The target is a WSC domain-containing protein from Apiospora.

Target sequence: MFKSQALIALAAIGSATLAFAAERSIGCFPSPDVQGFVDQGPNVFQSVGLCHSECETAGFPAFALNGTSCGCAQLDNVPGAEHEVDAAHCDTPCPGFASEKCGGKGGFVSVYTI

Starting binder sequence: GKKRVIVEAFREDGKYELEFDIEKDGEKRPFLGLPFDSEEEFEEFKRSVNDAEFRAFFAKYVGSDNFEIEVREQ

Computed backbone of the complex, before any changes:
């Protein structure tokens, strides 16, 4: 258990690079349009990078985030672009990296590929 | 390949932040960014990153127990 969990708050985003397997944002989607993702359980420190690592280890090329939740999927389960909504709907700061967005209230999910 | 967790310690205008990167074969990717309200909490967390609990947590996301932790002051 982390000694000072109550100290976790907002954090700044680091620069993204193409150095190795950097994730790529697919967009923000209503949760009903994001099906077939395997739930990894909640993580109080959830971030794009943590979900990326977890899904990569599990052998999946795509992942999705909402709050503390992370789901992994095959590319065939990534929602089509016709389902994408404005990025403003995915406005929940990631609890482990607050400058990143982990989906949005009202049933919105941030989707990425590895 | 060589694997590391790099802990970048930022101090600026009364704000304290630890950014954690996974580094593999000389390439790194951020995975955690934790802000702190006080220097005391920041220093305590930074000092604790090699504790067994934190190493176990990091190993899960590194994918190996074989990694080094390096703290970098920014």

Every structure and binding change here is a computer prediction, and none has been measured.

## Two strand positions and a helix position

What does R29M/P30K/F57A do to the starting design? Predicted binding is weaker, and the mutant has no reliable placement on the target. In the binder's third strand, R29 originally hydrogen-bonds to the target's G49 backbone and S53 and lies against H52, while P30 touches target F97. Binder F57, in the second helix, rests on target F45. Methionine cannot reproduce arginine's hydrogen bonds and alanine lacks a ring, but the effects cannot be separated.

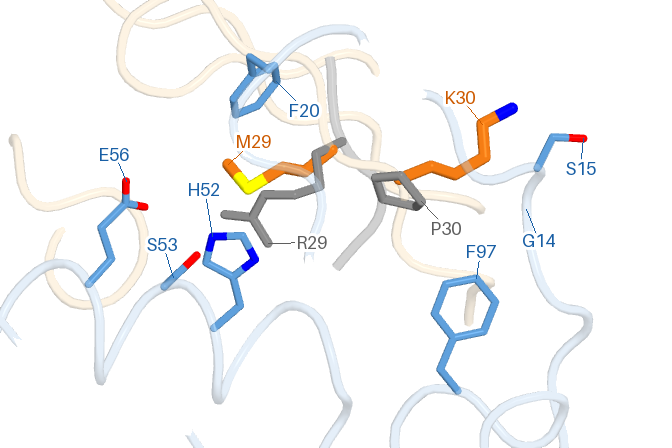
R29M/P30K overlaid on the earlier pose near target H52, S53 and F97, with old side chains gray, new ones orange and target residues blue. Only one of the repeated predictions is pictured each time, with dashes for its possible hydrogen bonds; the text goes by what most predictions agree on, which may be fewer bonds.

## A proline and two rings

How does P30V/F57M/Y61R fare? It is predicted to be deleterious, with no dependable pose. Binder Y61, in the second helix, had hydrogen-bonded to target N43 and packed against L50 and S53. Replacing it and F57 with flexible chains may loosen the helix's fit, though the edit at P30 could also contribute.

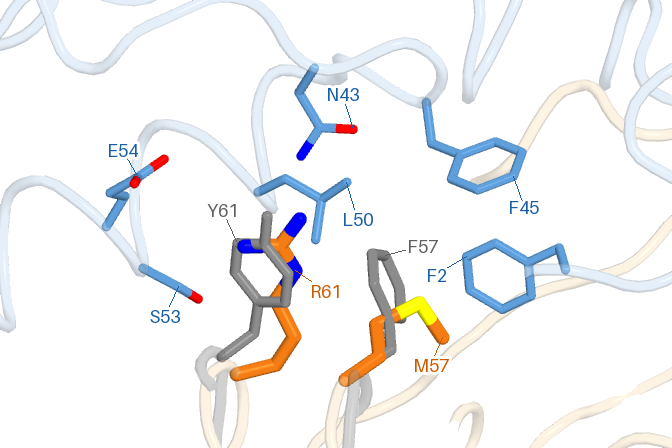
F57M/Y61R overlaid on the earlier pose, with target N43, F45 and L50.

## Replacing three charges

What about R29L/E41A/E53Y? These edits are predicted to diminish binding and leave the pose uncertain. Binder E41 and E53, in the first and second helices, had no lasting target contact. Suspicion therefore falls on leucine at 29, which has no polar group to offer target G49 or S53.

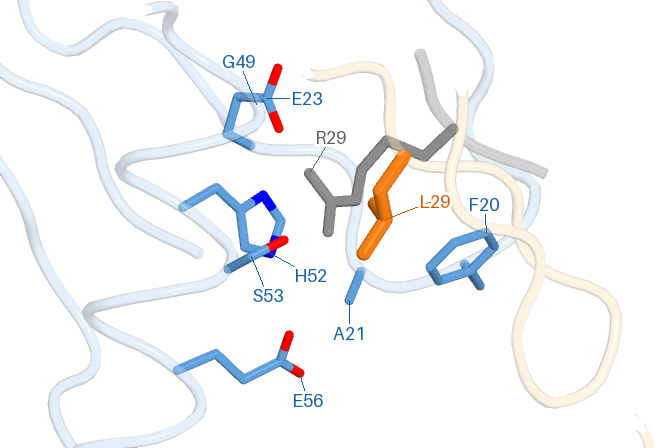
R29L overlaid on the earlier pose, with target G49, H52 and S53.

## Tryptophan in the third strand

How does L32W alone compare with the starting design? Predicted binding weakens, and no convincing complex emerges. Binder L32 had nestled against target F45 and G96. Tryptophan is also hydrophobic, but its rigid double ring is probably too bulky there.

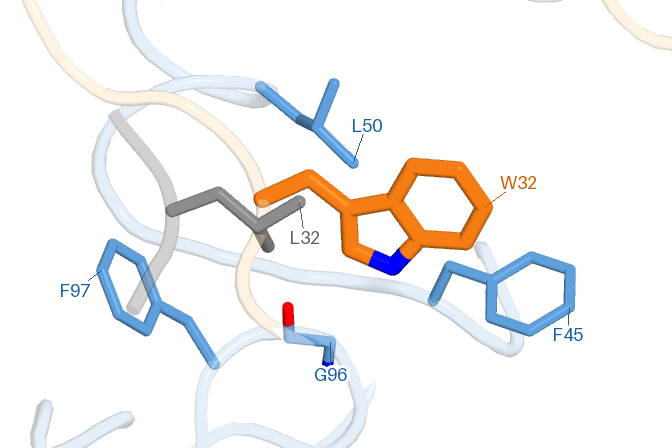
L32W beside target F45, L50, G96 and F97.

## The third strand and first helix

What follows from L32Y/L34D/E41V/E44M? The mutant is predicted to bind more weakly, with its position unresolved. Binder position 32 again receives a large ring, and L34, which had grazed target F45 and G96, becomes charged. Either could disturb this nonpolar patch. Binder E41 and E44 had no persistent contacts to lose.

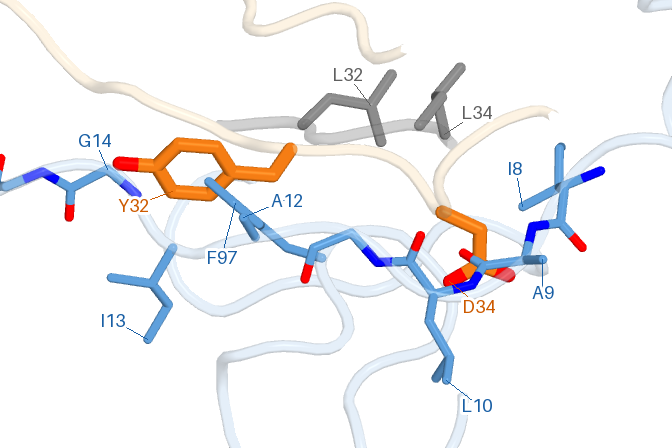
L32Y/L34D overlaid on the earlier pose, with target residues I8 to S15 and F97.

## Around the glycine

Does E19R/G33S/P35V/E41T help or hurt? The set is predicted to be deleterious, and the binder cannot be placed with confidence. Binder E19, in the second strand, had touched target F97, and G33 had formed a backbone-to-backbone hydrogen bond with target G96. Binder P35 and E41 had no steady partners. Serine retains the backbone groups for that bond, so the contacts offer no clear explanation.

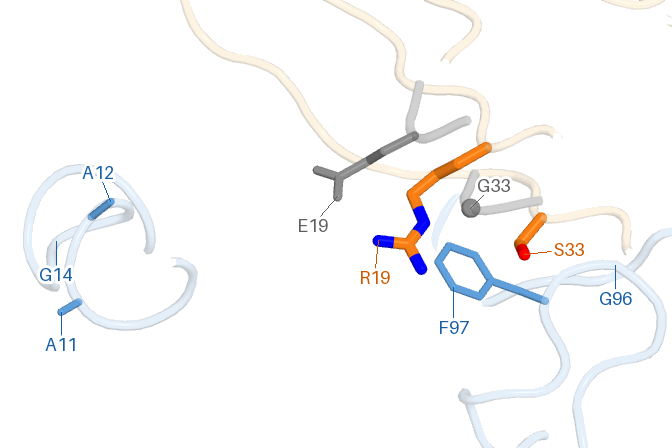
E19R/G33S near target G96 and F97.

## Asparagine at 29

What happens with R29N alone? It is predicted to diminish binding, leaving no trustworthy pose. Asparagine can hydrogen-bond, but it is short and uncharged. Together with the methionine and leucine mutants, this suggests that arginine's reach and charged tip matter beside target G49, H52 and S53.

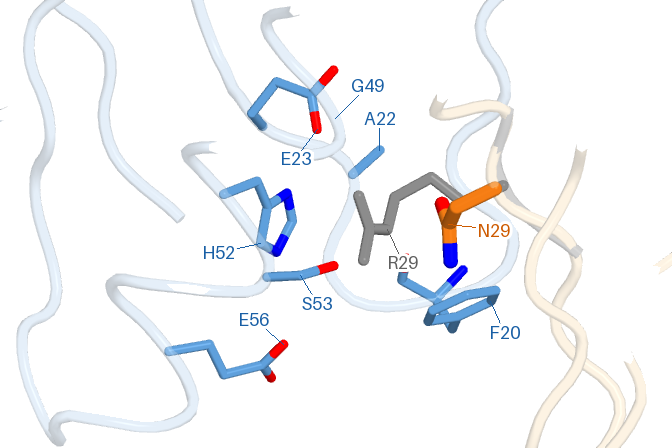
R29N overlaid on the earlier pose, with target G49, H52, S53 and E56.

## Arginine at 33

And what does G33R do? Predicted binding is stronger, making this the best design so far. Binder R33 keeps the backbone hydrogen bond to target G96 and adds packing against F97, an aromatic surface that can suit arginine's long chain and flat tip. The pose also shifts, and the backbone of binder Y61 gains a hydrogen bond to target S53, so the benefit may extend beyond the new side chain.

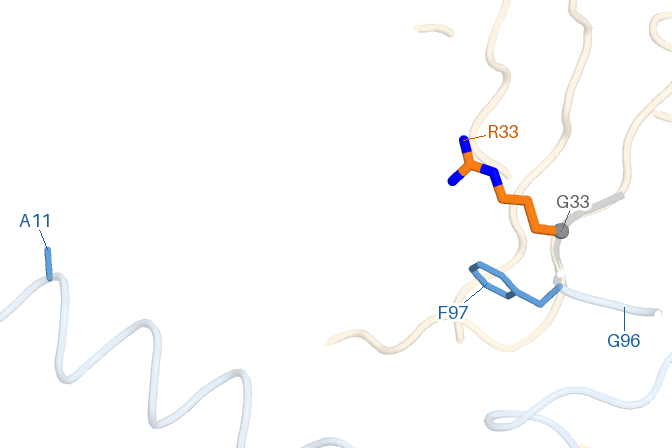
G33R beside target G96 and F97.

## Neighbors at 31 and 32

With R33 in place, what does K24Q/F31L/L32V bring? It is predicted to boost binding greatly and becomes the best design so far. Binder L31 does what F31 did, hydrogen-bonding through its backbone to target S47 and packing on G49 and L50. Binder V32 retains target L50 and G96 but lets go of F45. In the second strand, Q24 reaches target F20, where K24 had no stable contact. Smaller side chains may seat the third strand more comfortably, though no single edit can be credited.

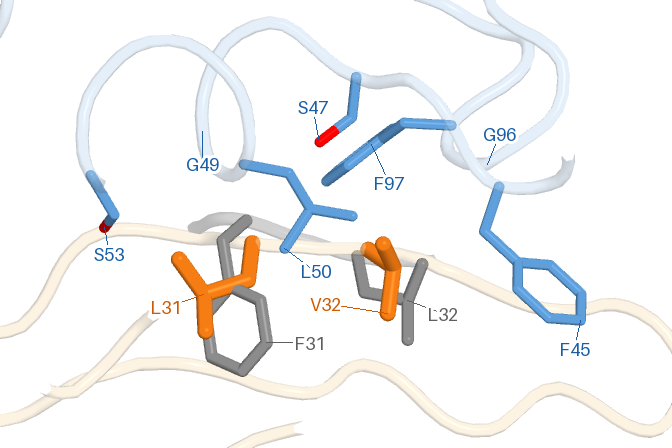
F31L/L32V among target F45, S47, G49, L50 and G96.

## Phenylalanine at 31

How does K2M/Q24E/L31F/A56S compare with this design? Predicted binding is much weaker, and the pose becomes unreliable. The ring returns to the spot where binder L31 met target G49 and L50, while a charge replaces the glutamine that touched target F20. Either could be responsible. Binder K2, in a loop, and A56, in the second helix, had no regular contact.

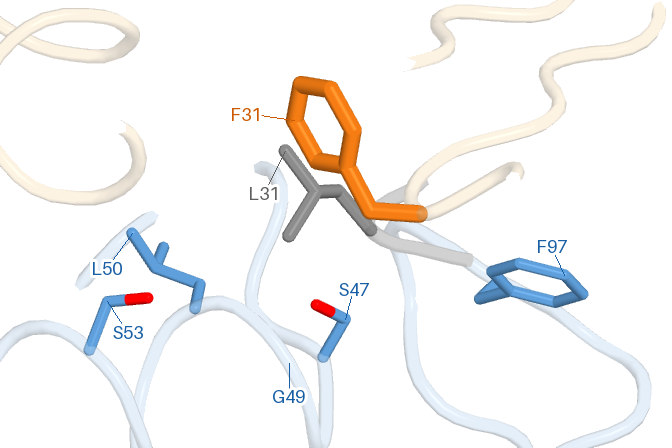
L31F near target S47, G49 and L50.

## Arginine at 61

What does Y61R do by itself? It is predicted to be strongly deleterious. Binder R61 keeps the packing on target L50 and S53 and the backbone hydrogen bond to S53, but loses tyrosine's hydrogen bond to N43 and its contact with E54. Binder F57 newly touches target L50, without making up the difference. A long, charged chain may be poorly suited to lying against that leucine.

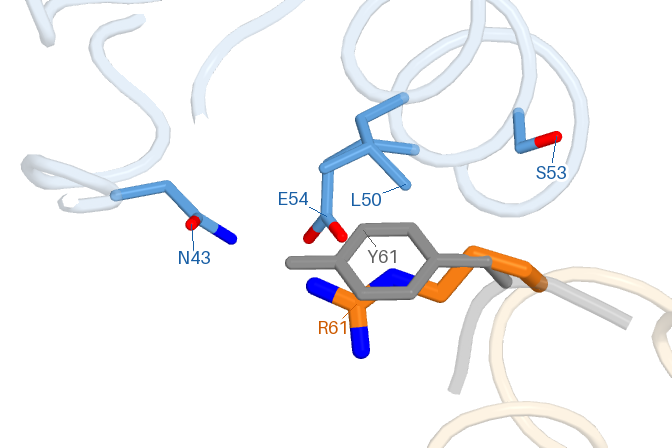
Y61R beside target N43, L50, S53 and E54.

## Three aromatic side chains

Where does Q24W/R29Y/R33F lead? To much weaker predicted binding and no credible pose. In the best design so far, binder R29 adds a salt bridge with target E56 to its earlier contacts, something tyrosine cannot supply. Rings also replace binder Q24 at target F20 and R33 at target F97, so the cost may be shared.

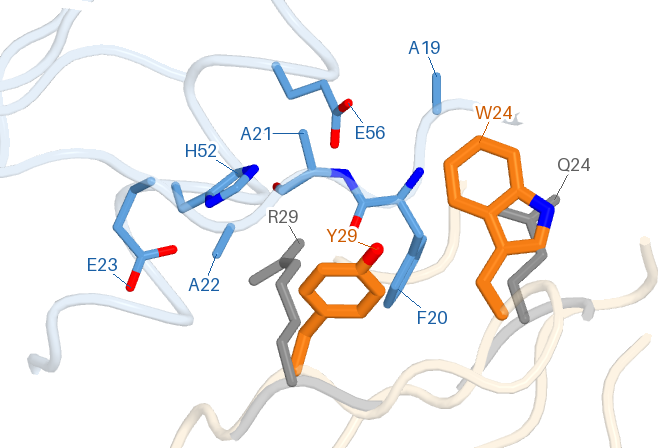
Q24W/R29Y overlaid on the earlier pose, with target F20, H52 and E56.

## The original pair at 31 and 32

What is the effect of Q24E/L31F/V32L/S48A? It is predicted to diminish binding sharply, with the arrangement left in doubt. Binder S48, in the first helix, had no sustained contact. Restoring F31 and L32 enlarges the side chains facing target G49, L50 and G96, consistent with a preference for smaller ones. Yet that pair held a pose before, so Q24E, beside target F20, may matter too.

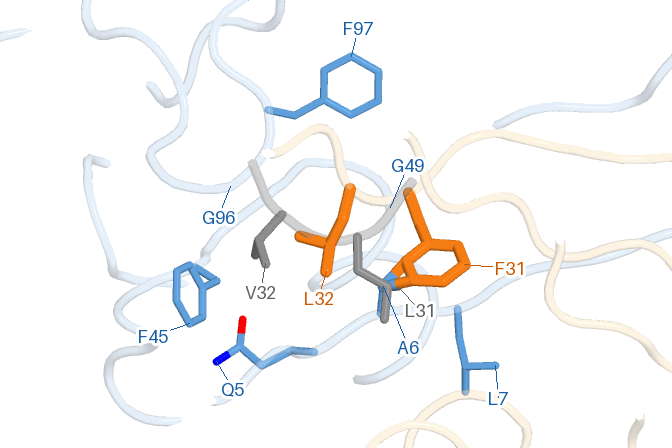
L31F/V32L with target F45, G49, G96 and F97.

## Along the second and third strands

How does E19L/E23A/Q24L/E27D do? Predicted binding falls steeply. Binder L19 still touches target F97. Binder A23 loses a faint contact with target F20, and L24 loses a fuller one, while D27 moves in against that ring, an unpromising partner for a carboxylate. Binder R29 also loses its hydrogen bond to the target's G49 backbone, hinting that these edits disturb the central strand.

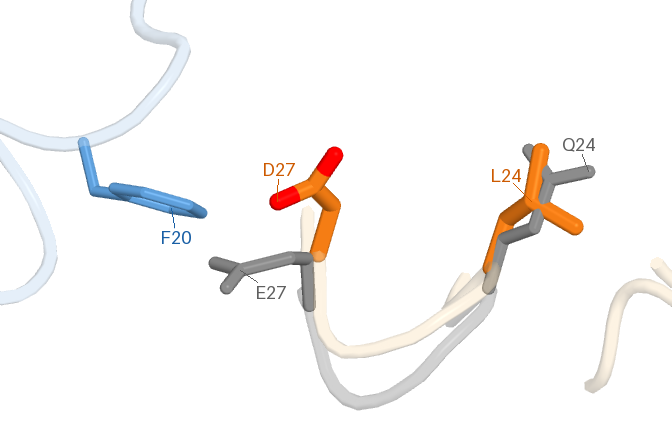
Q24L/E27D near target F20, with the old binder overlaid on the new pose.

## Rings at 3, 31 and 33

What comes of K3W/L31Y/R33F? The mutant is predicted to bind far more weakly and finds no well-defined pose. Tyrosine may crowd target G49 and L50, where binder L31 sat, and phenylalanine again replaces the arginine lying on target F97. Binder K3, in a loop, had only brushed target F20. The individual effects remain unknown.

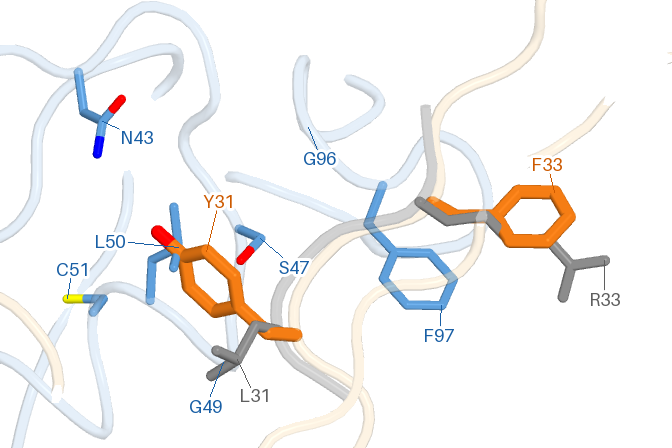
L31Y/R33F overlaid on the earlier pose, with target G49, L50, G96 and F97.

## Alanine at 61, with three other edits

What does K2R/E8D/E27Y/Y61A change? Predicted binding is much stronger, and this becomes the best design so far. Binder A61 gives up tyrosine's contacts with target N43, L50 and E54, still packs on S53, and moves its backbone hydrogen bond from S53 to T57. Binder R2 and first-strand D8 have no steady contacts, and Y27 skims target L18 instead of F20.

Elsewhere, binder K3 gains a hydrogen bond to target T57, R29 gains one to H52, and V32 trades L50 for F45, while binder E19 and P30 no longer pack on target F97. Perhaps alanine lets the binder settle differently, as bulky arginine could not, but Y61A is never tested alone.

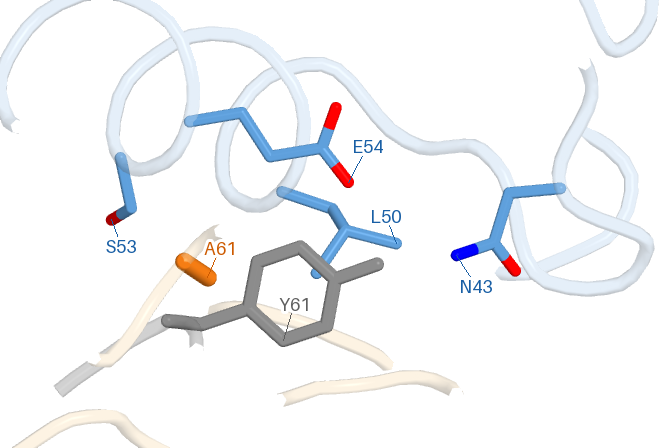
Y61A beside target N43, L50, S53 and E54.

## Positions 30, 33 and 34

How does P30W/R33K/L34V fare on that background? It is predicted to be highly deleterious, with no secure pose. Tryptophan adds bulk where binder P30 only grazed target G49 and F97. Lysine keeps R33's charge but lacks its flat tip for packing near F97, and valine shortens L34's reach toward target F45. Any of these could contribute.

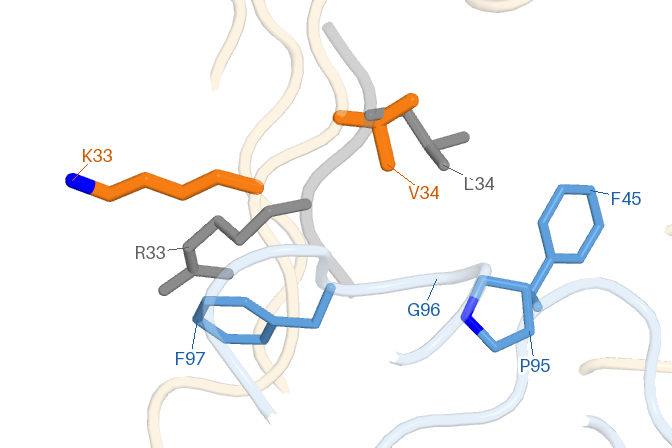
R33K/L34V overlaid on the earlier pose, with target F45, P95, G96 and F97.

## What this target wants

The best design overall carries K2R/E8D/K24Q/E27Y/F31L/L32V/G33R/Y61A. Its interface is confidently modelled, and its predicted binding is much stronger than the starting design's.

Final binder sequence: GRKRVIVDAFREDGKYELEFDIEQDGYKRPLVRLPFDSEEEFEEFKRSVNDAEFRAFFAKAVGSDNFEIEVREQ

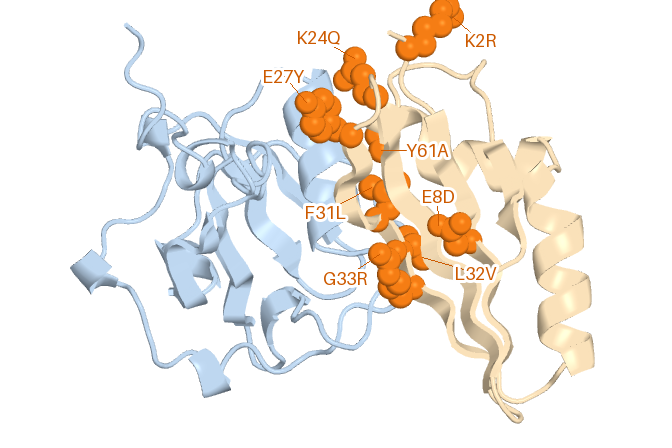
The final complex, with the target pale blue, the binder pale orange and the side chains that differ from the start as orange spheres.

The predictions favor an interface built on the binder's third strand. They favor arginine at 29, reaching target H52, S53 and E56, and at 33, lying on target F97. Between these they favor modest aliphatic side chains, L31 against target G49 and L50 and V32 against F45 and G96, although these two are introduced together. Backbone hydrogen bonds from binder 31 to target S47 and from binder 33 to target G96 persist from the start.

Around the strand, the favored design surrounds target F45 with the binder's hydrophobic L34, F45, F54 and F57, and covers target L50 with binder F58. At the edge, binder K3 and the backbone of A61 hydrogen-bond to target T57, while binder K60 reaches target Q40 and E54.

The clearest predicted penalties, each seen in isolation, come from shortening R29 to asparagine, putting tryptophan at 32 and putting arginine at 61. With less certainty, the predictions also argue against replacing P30 or R33 and against returning a ring to position 31.